# Reading a Helical Binder Against a Bacterial Chemotaxis Protein

One aromatic ring stands out on this target: a lone phenylalanine on a helical surface made mostly of leucine, isoleucine and valine, with a few polar and charged residues among them. The target is a methyl-accepting chemotaxis protein from Peribacillus, possibly a single domain of it. Such proteins help bacteria sense chemicals and steer toward or away from them.

Target sequence: MLEQMKSINLSVDMADKGLTPLVFSATKIKEISTLITDISGQTNLLALNAAIEAARAGEHGKGFAVVAEEVRKLADQTKQSANNIHKLGPLIIFKL

The phenylalanine is Phe64. Near it on the target lie Glu53, Arg56 and Val67, while Ser25, Ile29 and Leu88 belong to another part of the site. The binder is a minibinder that meets the target with two helices.

Starting binder sequence: NPPPGGPSPADRALEEQRRMLESVLAQLKRELEKLKRNLADVKSQGPDSPDAKKLIEWLEQLIRQWESVIRAIEEHLAAMD

The predicted pose of the binder on its target:
Amino acid sequence: MLEQMKSINLSVDMADKGLTPLVFSATKIKEISTLITDISGQTNLLALNAAIEAARAGEHGKGFAVVAEEVRKLADQTKQSANNIHKLGPLIIFKL
Amino acid sequence: NPPPGGPSPADRALEEQRRMLESVLAQLKRELEKLKRNLADVKSQGPDSPDAKKLIEWLEQLIRQWESVIRAIEEHLAAMD
């Protein structure tokens, strides 16, 4: 009985001193990863729309086609960053 | 009072989170600058055509959303101090 109460107190002390800030930060990192994933998707939609407008413009749309390809590359890079953050949050917690 | 014997596992995990966020923040800021350059290029090529107006509007909205995400990361990094 007394040993169980001491173990509970040690667990509470460890949470207060170390784990609570880490869990809070991991939760915020997951929210940030979701936001980055969302802008990656919107960036990809912009690239698609720019490519459609370039195709409609024919020869006059070549400048917009360059923008479409650059924006598509940004979307891919941004999605990869979001995936890296998403994988890291839970892994850091489990290493405790 | 001498310091404890080095950072705890939780402190190391928080520092790894900070480094990852700082790396992603730097990358997003570089990509935001590329978006801003693309916007300027489109504007210089004849901003009054209907196609250019649509692209400008979409890029401006996207830039605002990128700026919002960057601010969220900066706020969290500041809160980690």

All structures and binding outcomes here are computed by a model, not measured at the bench. Each edit is made on the running best, the most favored design so far.

## Proline in place of Ala13

Ala13 sits near the start of the binder's first helix and packs against the target's Leu22. What happens to binding when proline takes its place?

It likely goes down, and by a large margin, so the running best is unchanged. The model settles on no reliable pose, so new contacts cannot be read. Proline fits poorly inside a helix, which probably disturbs more than this one contact.

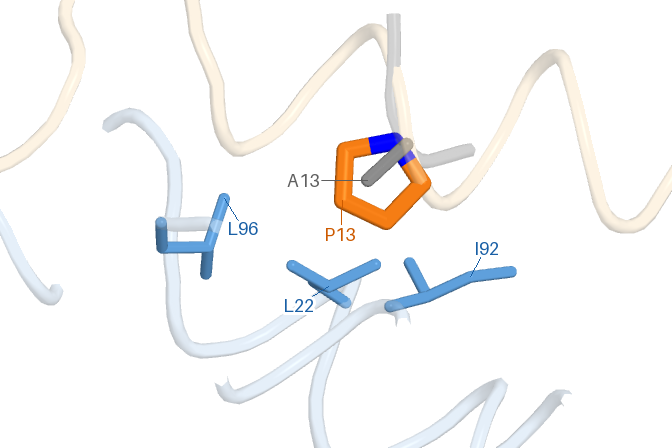
Proline in place of the binder's Ala13, laid onto the earlier design's pose, with the old side chain gray, the new one orange and the target's Leu22, Ile92 and Leu96 blue. Here and below, any dashes link polar atoms that lie close in one sampled model; the text follows the consensus of the predictions, so the two can differ.

## Valine in place of Leu55

Leu55, on the second helix, packs against the target's Phe64 and Val67. True or false: trimming it to valine costs the binder some of its binding?

True; binding is predicted to weaken, and leucine stays. Val55 still meets Phe64 but loses Val67. Elsewhere, the binder's Asn38 picks up Val67, and its Val69 trades the target's Leu35 for Ile36. The shorter side chain probably fills the site less well.

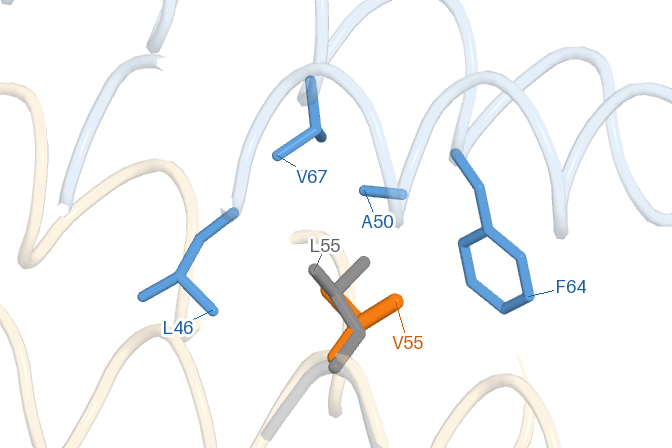
Valine in place of the binder's Leu55, near the target's Leu46, Ala50, Phe64 and Val67.

## Glycine in place of Leu62

Leu62, midway along the second helix, packs on the target's Gln42, Thr43 and Leu46. Evaluate glycine here: better binder, worse binder, or equivalent?

Worse binder, by a large predicted margin; the running best keeps leucine. No dependable pose emerges for the variant. Glycine has no side chain to cover these three residues, which is the likely reason.

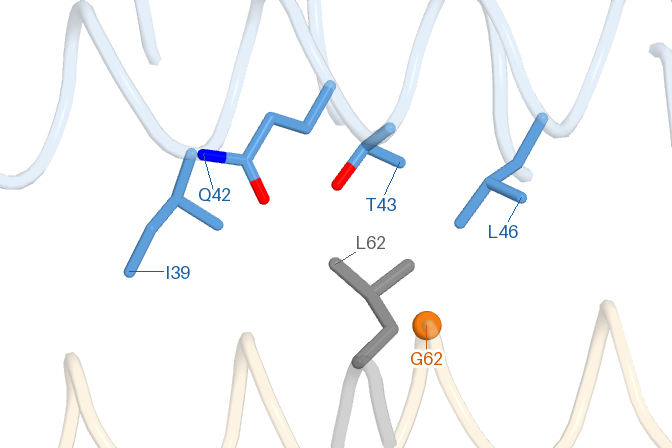
Glycine in place of the binder's Leu62, near the target's Ile39, Gln42, Thr43 and Leu46.

## Tyrosine in place of Lys54

Lys54, early in the second helix, forms a salt bridge with the target's Glu53, though the like charge of Arg56 is also close. What is the binding verdict on tyrosine?

Unfavorable: weaker binding is predicted, and lysine remains. The new contacts are too uncertain to describe. Tyrosine is normally uncharged, so it cannot replace the salt bridge to Glu53.

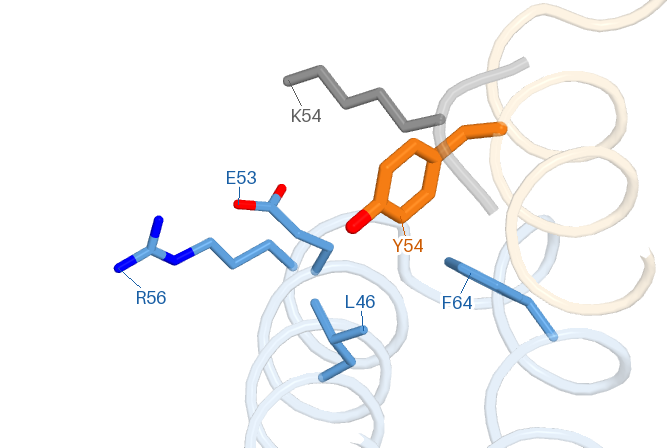
Tyrosine in place of the binder's Lys54, near the target's Leu46, Glu53, Arg56 and Phe64.

## Leucine in place of Lys54

The same lysine, with the same salt bridge to the target's Glu53, now gives way to leucine. What is the expected binding outcome relative to the running best?

Likely impaired, and heavily so; lysine stays again. The pose is unreliable here too. Leucine also lacks the positive charge, and it offers no polar group in its place.

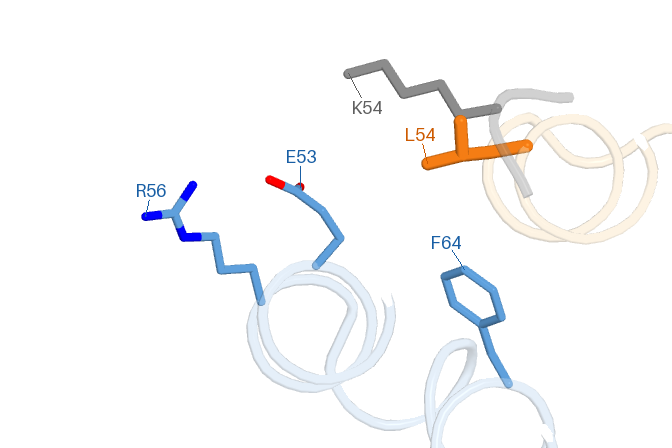
Leucine in place of the binder's Lys54, near the target's Glu53, Arg56 and Phe64.

## Histidine in place of Gln27

Gln27, in the middle of the first helix, hydrogen-bonds to the target's Ser81. After histidine replaces it, is binding to the target going down?

Yes, a drop is predicted, and glutamine is kept. The model gives no trustworthy view of the new contacts. Histidine is polar too, so polarity alone is evidently not enough; its ring may not replace the glutamine's hydrogen bond.

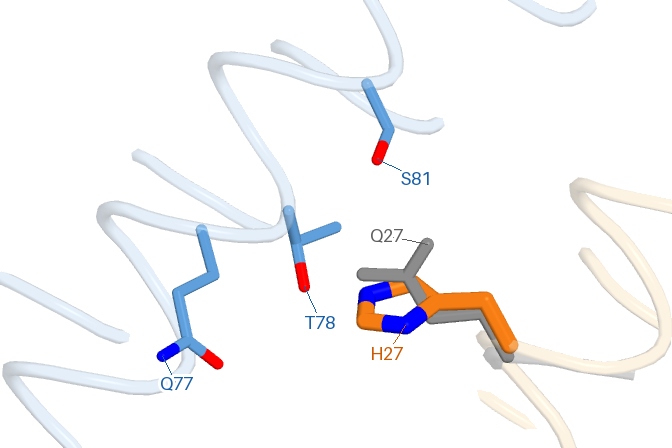
Histidine in place of the binder's Gln27, near the target's Gln77, Thr78 and Ser81.

## Tyrosine in place of Leu21

Leu21, on the first helix, packs against the target's Ile29. What happens to binding in the tyrosine variant?

It likely goes down a long way, so leucine stays. The variant's placement is too doubtful to read. Tyrosine is larger than leucine and carries a polar hydroxyl, a probable mismatch for a greasy spot.

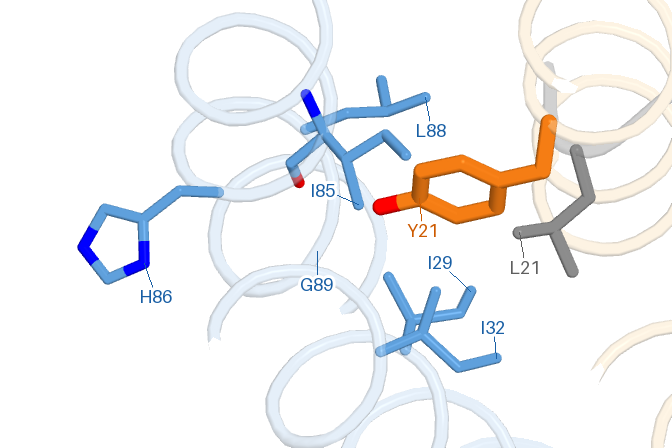
Tyrosine in place of the binder's Leu21, laid onto the earlier design's pose near the target's Ile29, Ile32, Ile85, His86, Leu88 and Gly89.

## Glycine in place of Ala52

Ala52, near the start of the second helix, packs against the target's Phe64. True or false: removing its methyl group costs the binder some of its binding?

False; binding is predicted to improve, and this design becomes the running best. Gly52 makes only marginal contact with Phe64, so the contacts do not explain the gain. Less bulk beside the ring may help.

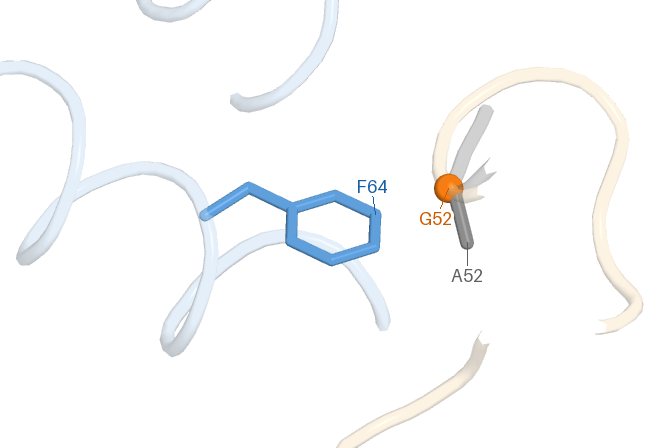
Glycine in place of the binder's Ala52, near the target's Phe64.

## Arginine in place of Gln17

Gln17, on the first helix, hydrogen-bonds to the target's Ser25 and packs on Ile29 and Ile92. Evaluate arginine: better binder, worse binder, or equivalent?

Worse binder, by a large predicted margin; glutamine stays. No firm pose shows where the arginine goes. A bigger, charged side chain is probably unwelcome beside two isoleucines.

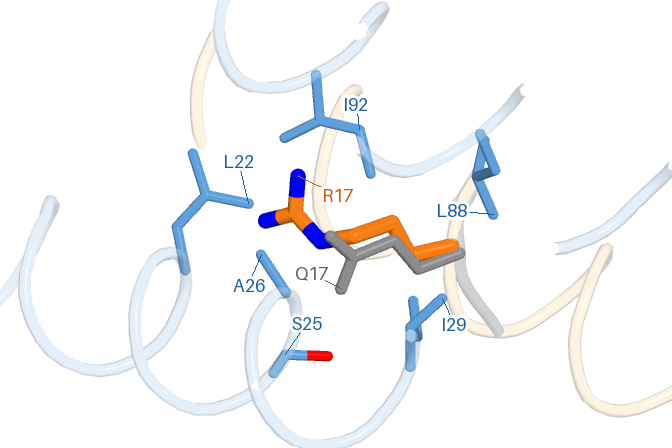
Arginine in place of the binder's Gln17, laid onto the earlier design's pose near the target's Leu22, Ser25, Ala26, Ile29, Leu88 and Ile92.

## Phenylalanine in place of Gln65

Gln65, on the second helix, hydrogen-bonds to the target's Gln42. What is the binding verdict on phenylalanine?

Unfavorable: much weaker binding is predicted, and the running best is unchanged. The modelled contacts are not reliable enough to report. Phenylalanine's side chain cannot make the hydrogen bond that glutamine offers Gln42, a likely part of the loss.

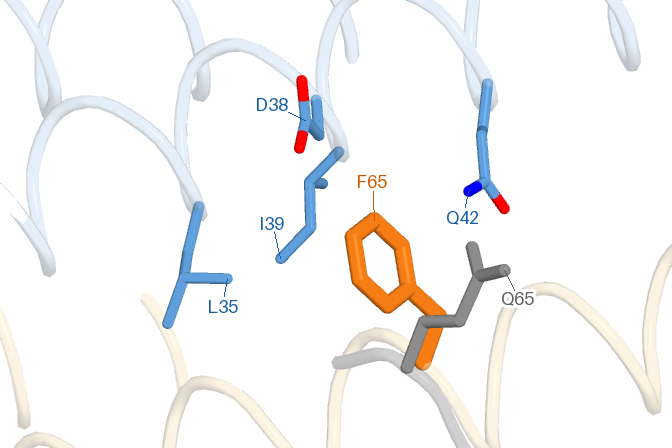
Phenylalanine in place of the binder's Gln65, near the target's Leu35, Asp38, Ile39 and Gln42.

## Lysine in place of Asp41

Asp41, near the end of the first helix, has no steady contact with the target. How does lysine compare with the running best?

Binding is likely improved, and lysine is carried forward. Lys41 forms a salt bridge with the target's Glu70. Swapping a negative charge for a positive one near this acid plausibly accounts for the gain.

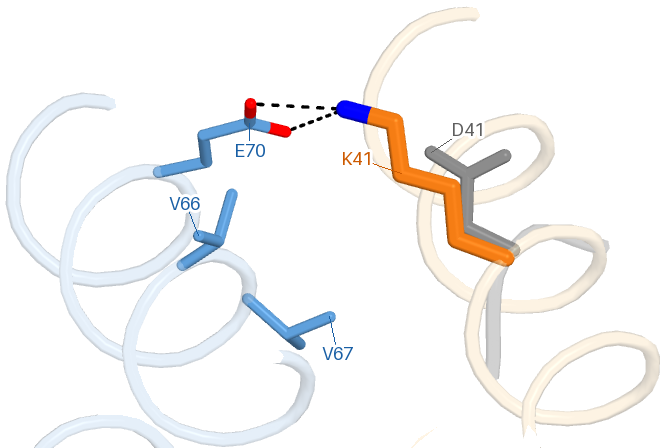
Lysine in place of the binder's Asp41, near the target's Val66, Val67 and Glu70.

## Glutamine in place of Trp58

Trp58, on the second helix, packs on the target's Leu46, Asn49 and Glu53. After glutamine replaces this large ring system, is the binding going down?

No, it is predicted to go up instead, and glutamine joins the running best. Gln58 keeps only Leu46. Elsewhere, the binder's Glu16 gains Leu88, Leu35 gains Val71 and Val42 gains Gly63, while Leu28 loses Ile36 and Glu31 loses Leu74 and a hydrogen bond to Thr78. This mixed exchange does not clearly explain the gain.

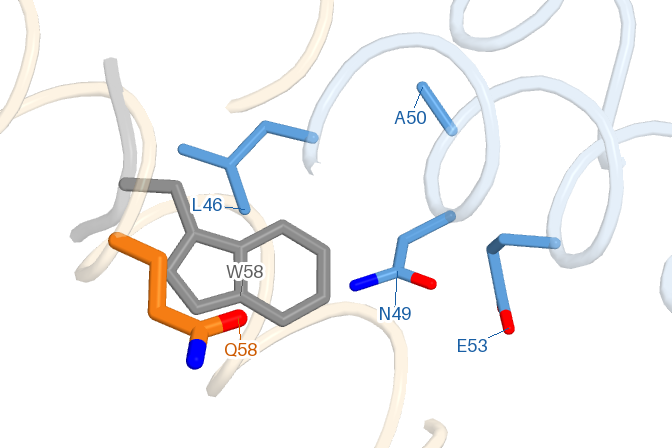
Glutamine in place of the binder's Trp58, near the target's Leu46, Asn49, Ala50 and Glu53.

## Leucine in place of Lys34

Lys34, on the first helix, now makes only slight contact with the target's Glu70. What happens to binding when leucine replaces it?

It likely goes down, so lysine stays. Leu34 packs on the target's Leu74, and the binder's Leu28 and Glu31 regain contacts with Ile36, Leu74 and Thr78. Yet Glu31 loses Gln77, Leu35 loses Val71 and Val42 loses Gly63. Losing a positive charge near Glu70 may also matter.

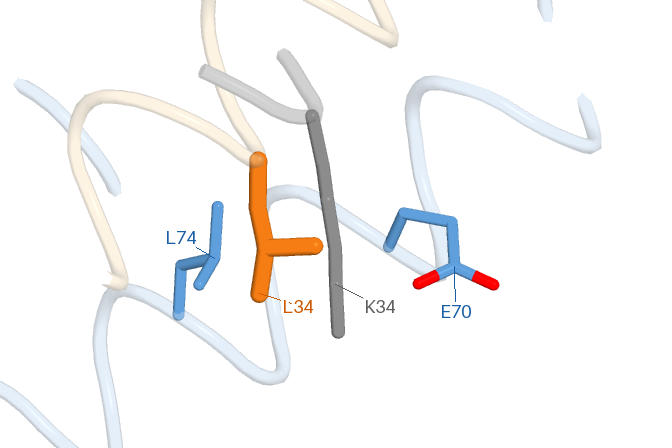
Leucine in place of the binder's Lys34, near the target's Glu70 and Leu74.

## Tyrosine in place of Leu35

Leu35, on the first helix, packs against the target's Val71. True or false: tyrosine costs the binder some of its binding?

True; binding is predicted to weaken, and leucine remains. Tyr35 touches both Val67 and Val71, while the binder's Leu59 swaps Leu46 for Val67, and its Asp51 moves out of the target Glu53's repulsive reach. These contacts do not explain the loss; tyrosine's polar hydroxyl may suit the valines poorly.

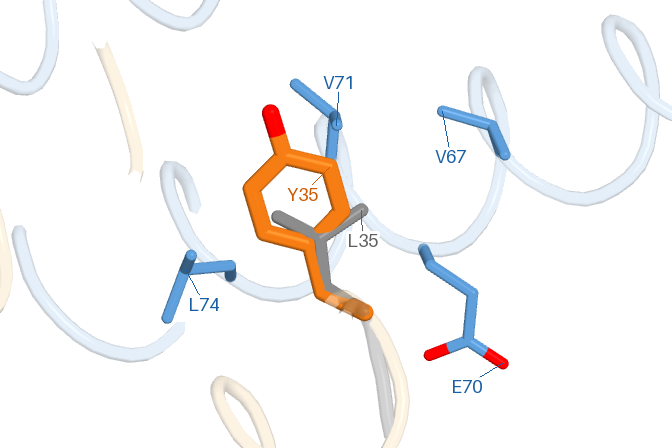
Tyrosine in place of the binder's Leu35, near the target's Val67, Glu70, Val71 and Leu74.

## Valine in place of Ile56

Ile56, on the second helix, packs against the target's Phe64. Evaluate valine: better binder, worse binder, or equivalent?

Equivalent, by prediction; the running best keeps isoleucine. Val56 still packs on Phe64. Both side chains are branched and greasy, so the similar result is unsurprising.

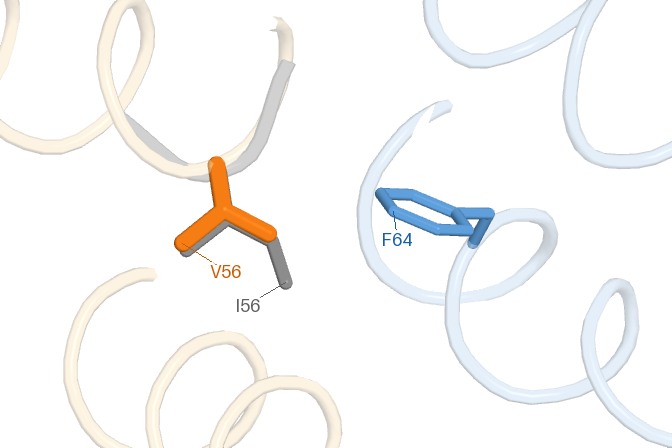
Valine in place of the binder's Ile56, near the target's Phe64.

## Aspartate in place of Glu16

Glu16, on the first helix, packs against the target's Leu88. What is the binding verdict on aspartate?

Indifferent: no real change is predicted, and glutamate stays. Asp16 only grazes Leu88 and Lys95. The negative charge is kept, and the shorter reach seems to matter little.

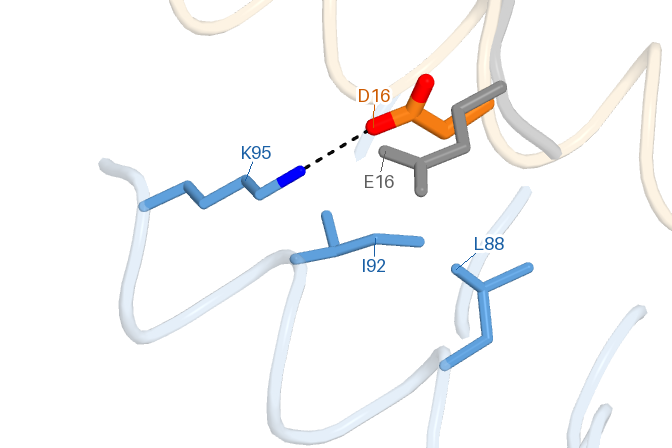
Aspartate in place of the binder's Glu16, near the target's Leu88, Ile92 and Lys95.

## Arginine in place of Gln17, on the updated background

Arginine returns at position 17, now with Gly52, Lys41 and Gln58 in the binder. Gln17 hydrogen-bonds to the target's Ser25 and packs on Ile29. What is the expected outcome relative to the running best?

Likely impaired, again severely; glutamine stays. This time the pose is readable: Arg17 hydrogen-bonds to the backbone of Leu22 and Leu88 and packs on Ala26, Ile29 and Ile92. The binder's Lys34 gains Glu70, but Ala13 loses Leu22 and Trp66 loses Ser40; Asp51 also no longer sits close to Glu53. Added contacts do not rescue the design, perhaps because a charge sits poorly among greasy residues.

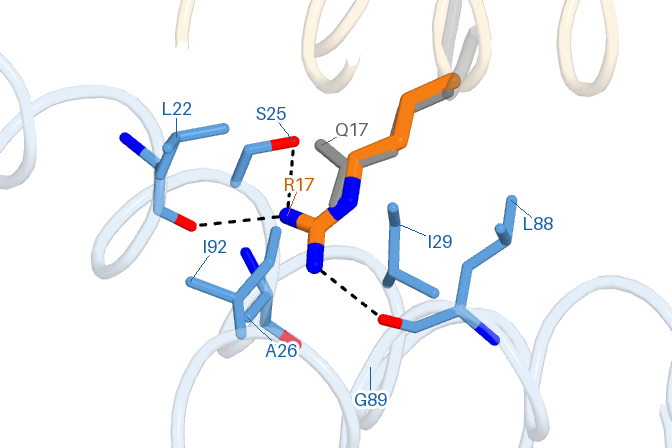
Arginine in place of the binder's Gln17, near the target's Leu22, Ser25, Ala26, Ile29, Leu88, Gly89 and Ile92.

## The overall best design

The overall best is the starting binder with glycine at position 52, lysine at 41 and glutamine at 58. It is predicted to bind far better than the start, and its modelled interface is confident.

Final binder sequence: NPPPGGPSPADRALEEQRRMLESVLAQLKRELEKLKRNLAKVKSQGPDSPDGKKLIEQLEQLIRQWESVIRAIEEHLAAMD

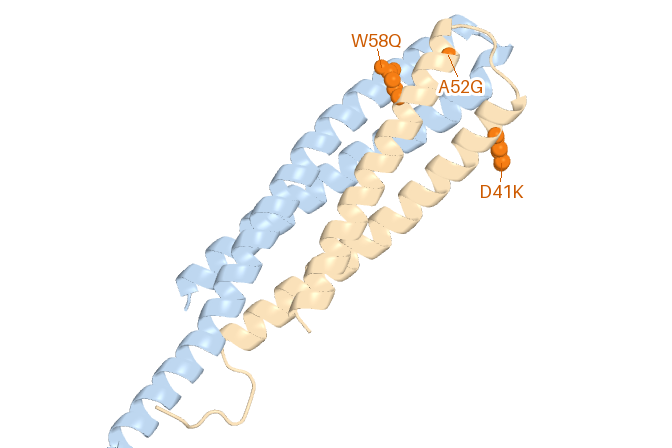
The whole final complex, with the target pale blue, the binder pale orange and the side chains that differ from the start shown as orange spheres.

## What this target wants from a binder

The predictions favor greasy side chains of the right size along both helices. Leucine is preferred at 21 for Ile29, at 35 for Val71, at 55 for the Phe64 region and at 62 for Thr43 and Leu46. Tyrosine at 21 or 35, valine at 55 and glycine at 62 all fare worse. Position 56 is more forgiving: isoleucine and valine both pack on Phe64.

Polar positions need a particular side chain, not just any polar one. Glutamine is favored at 17, 27 and 65, where it lies near Ser25, Gln77 or Ser81, and Gln42. Arginine at 17 is predicted to be harmful on both backgrounds tried, even when it finds new contacts.

Charge should answer the target's acids. Lysine is favored at 54, near Glu53, and at 41, near Glu70, although the salt bridge from Lys41 is not among the steady contacts of the final pose. Lysine also beats leucine at 34. At 16, glutamate and aspartate look interchangeable.

Bigger is not always better: glycine at 52 and glutamine at 58 are favored over bulkier residues, for reasons the contacts leave open. Proline at 13 is best avoided, as it probably disrupts the helix.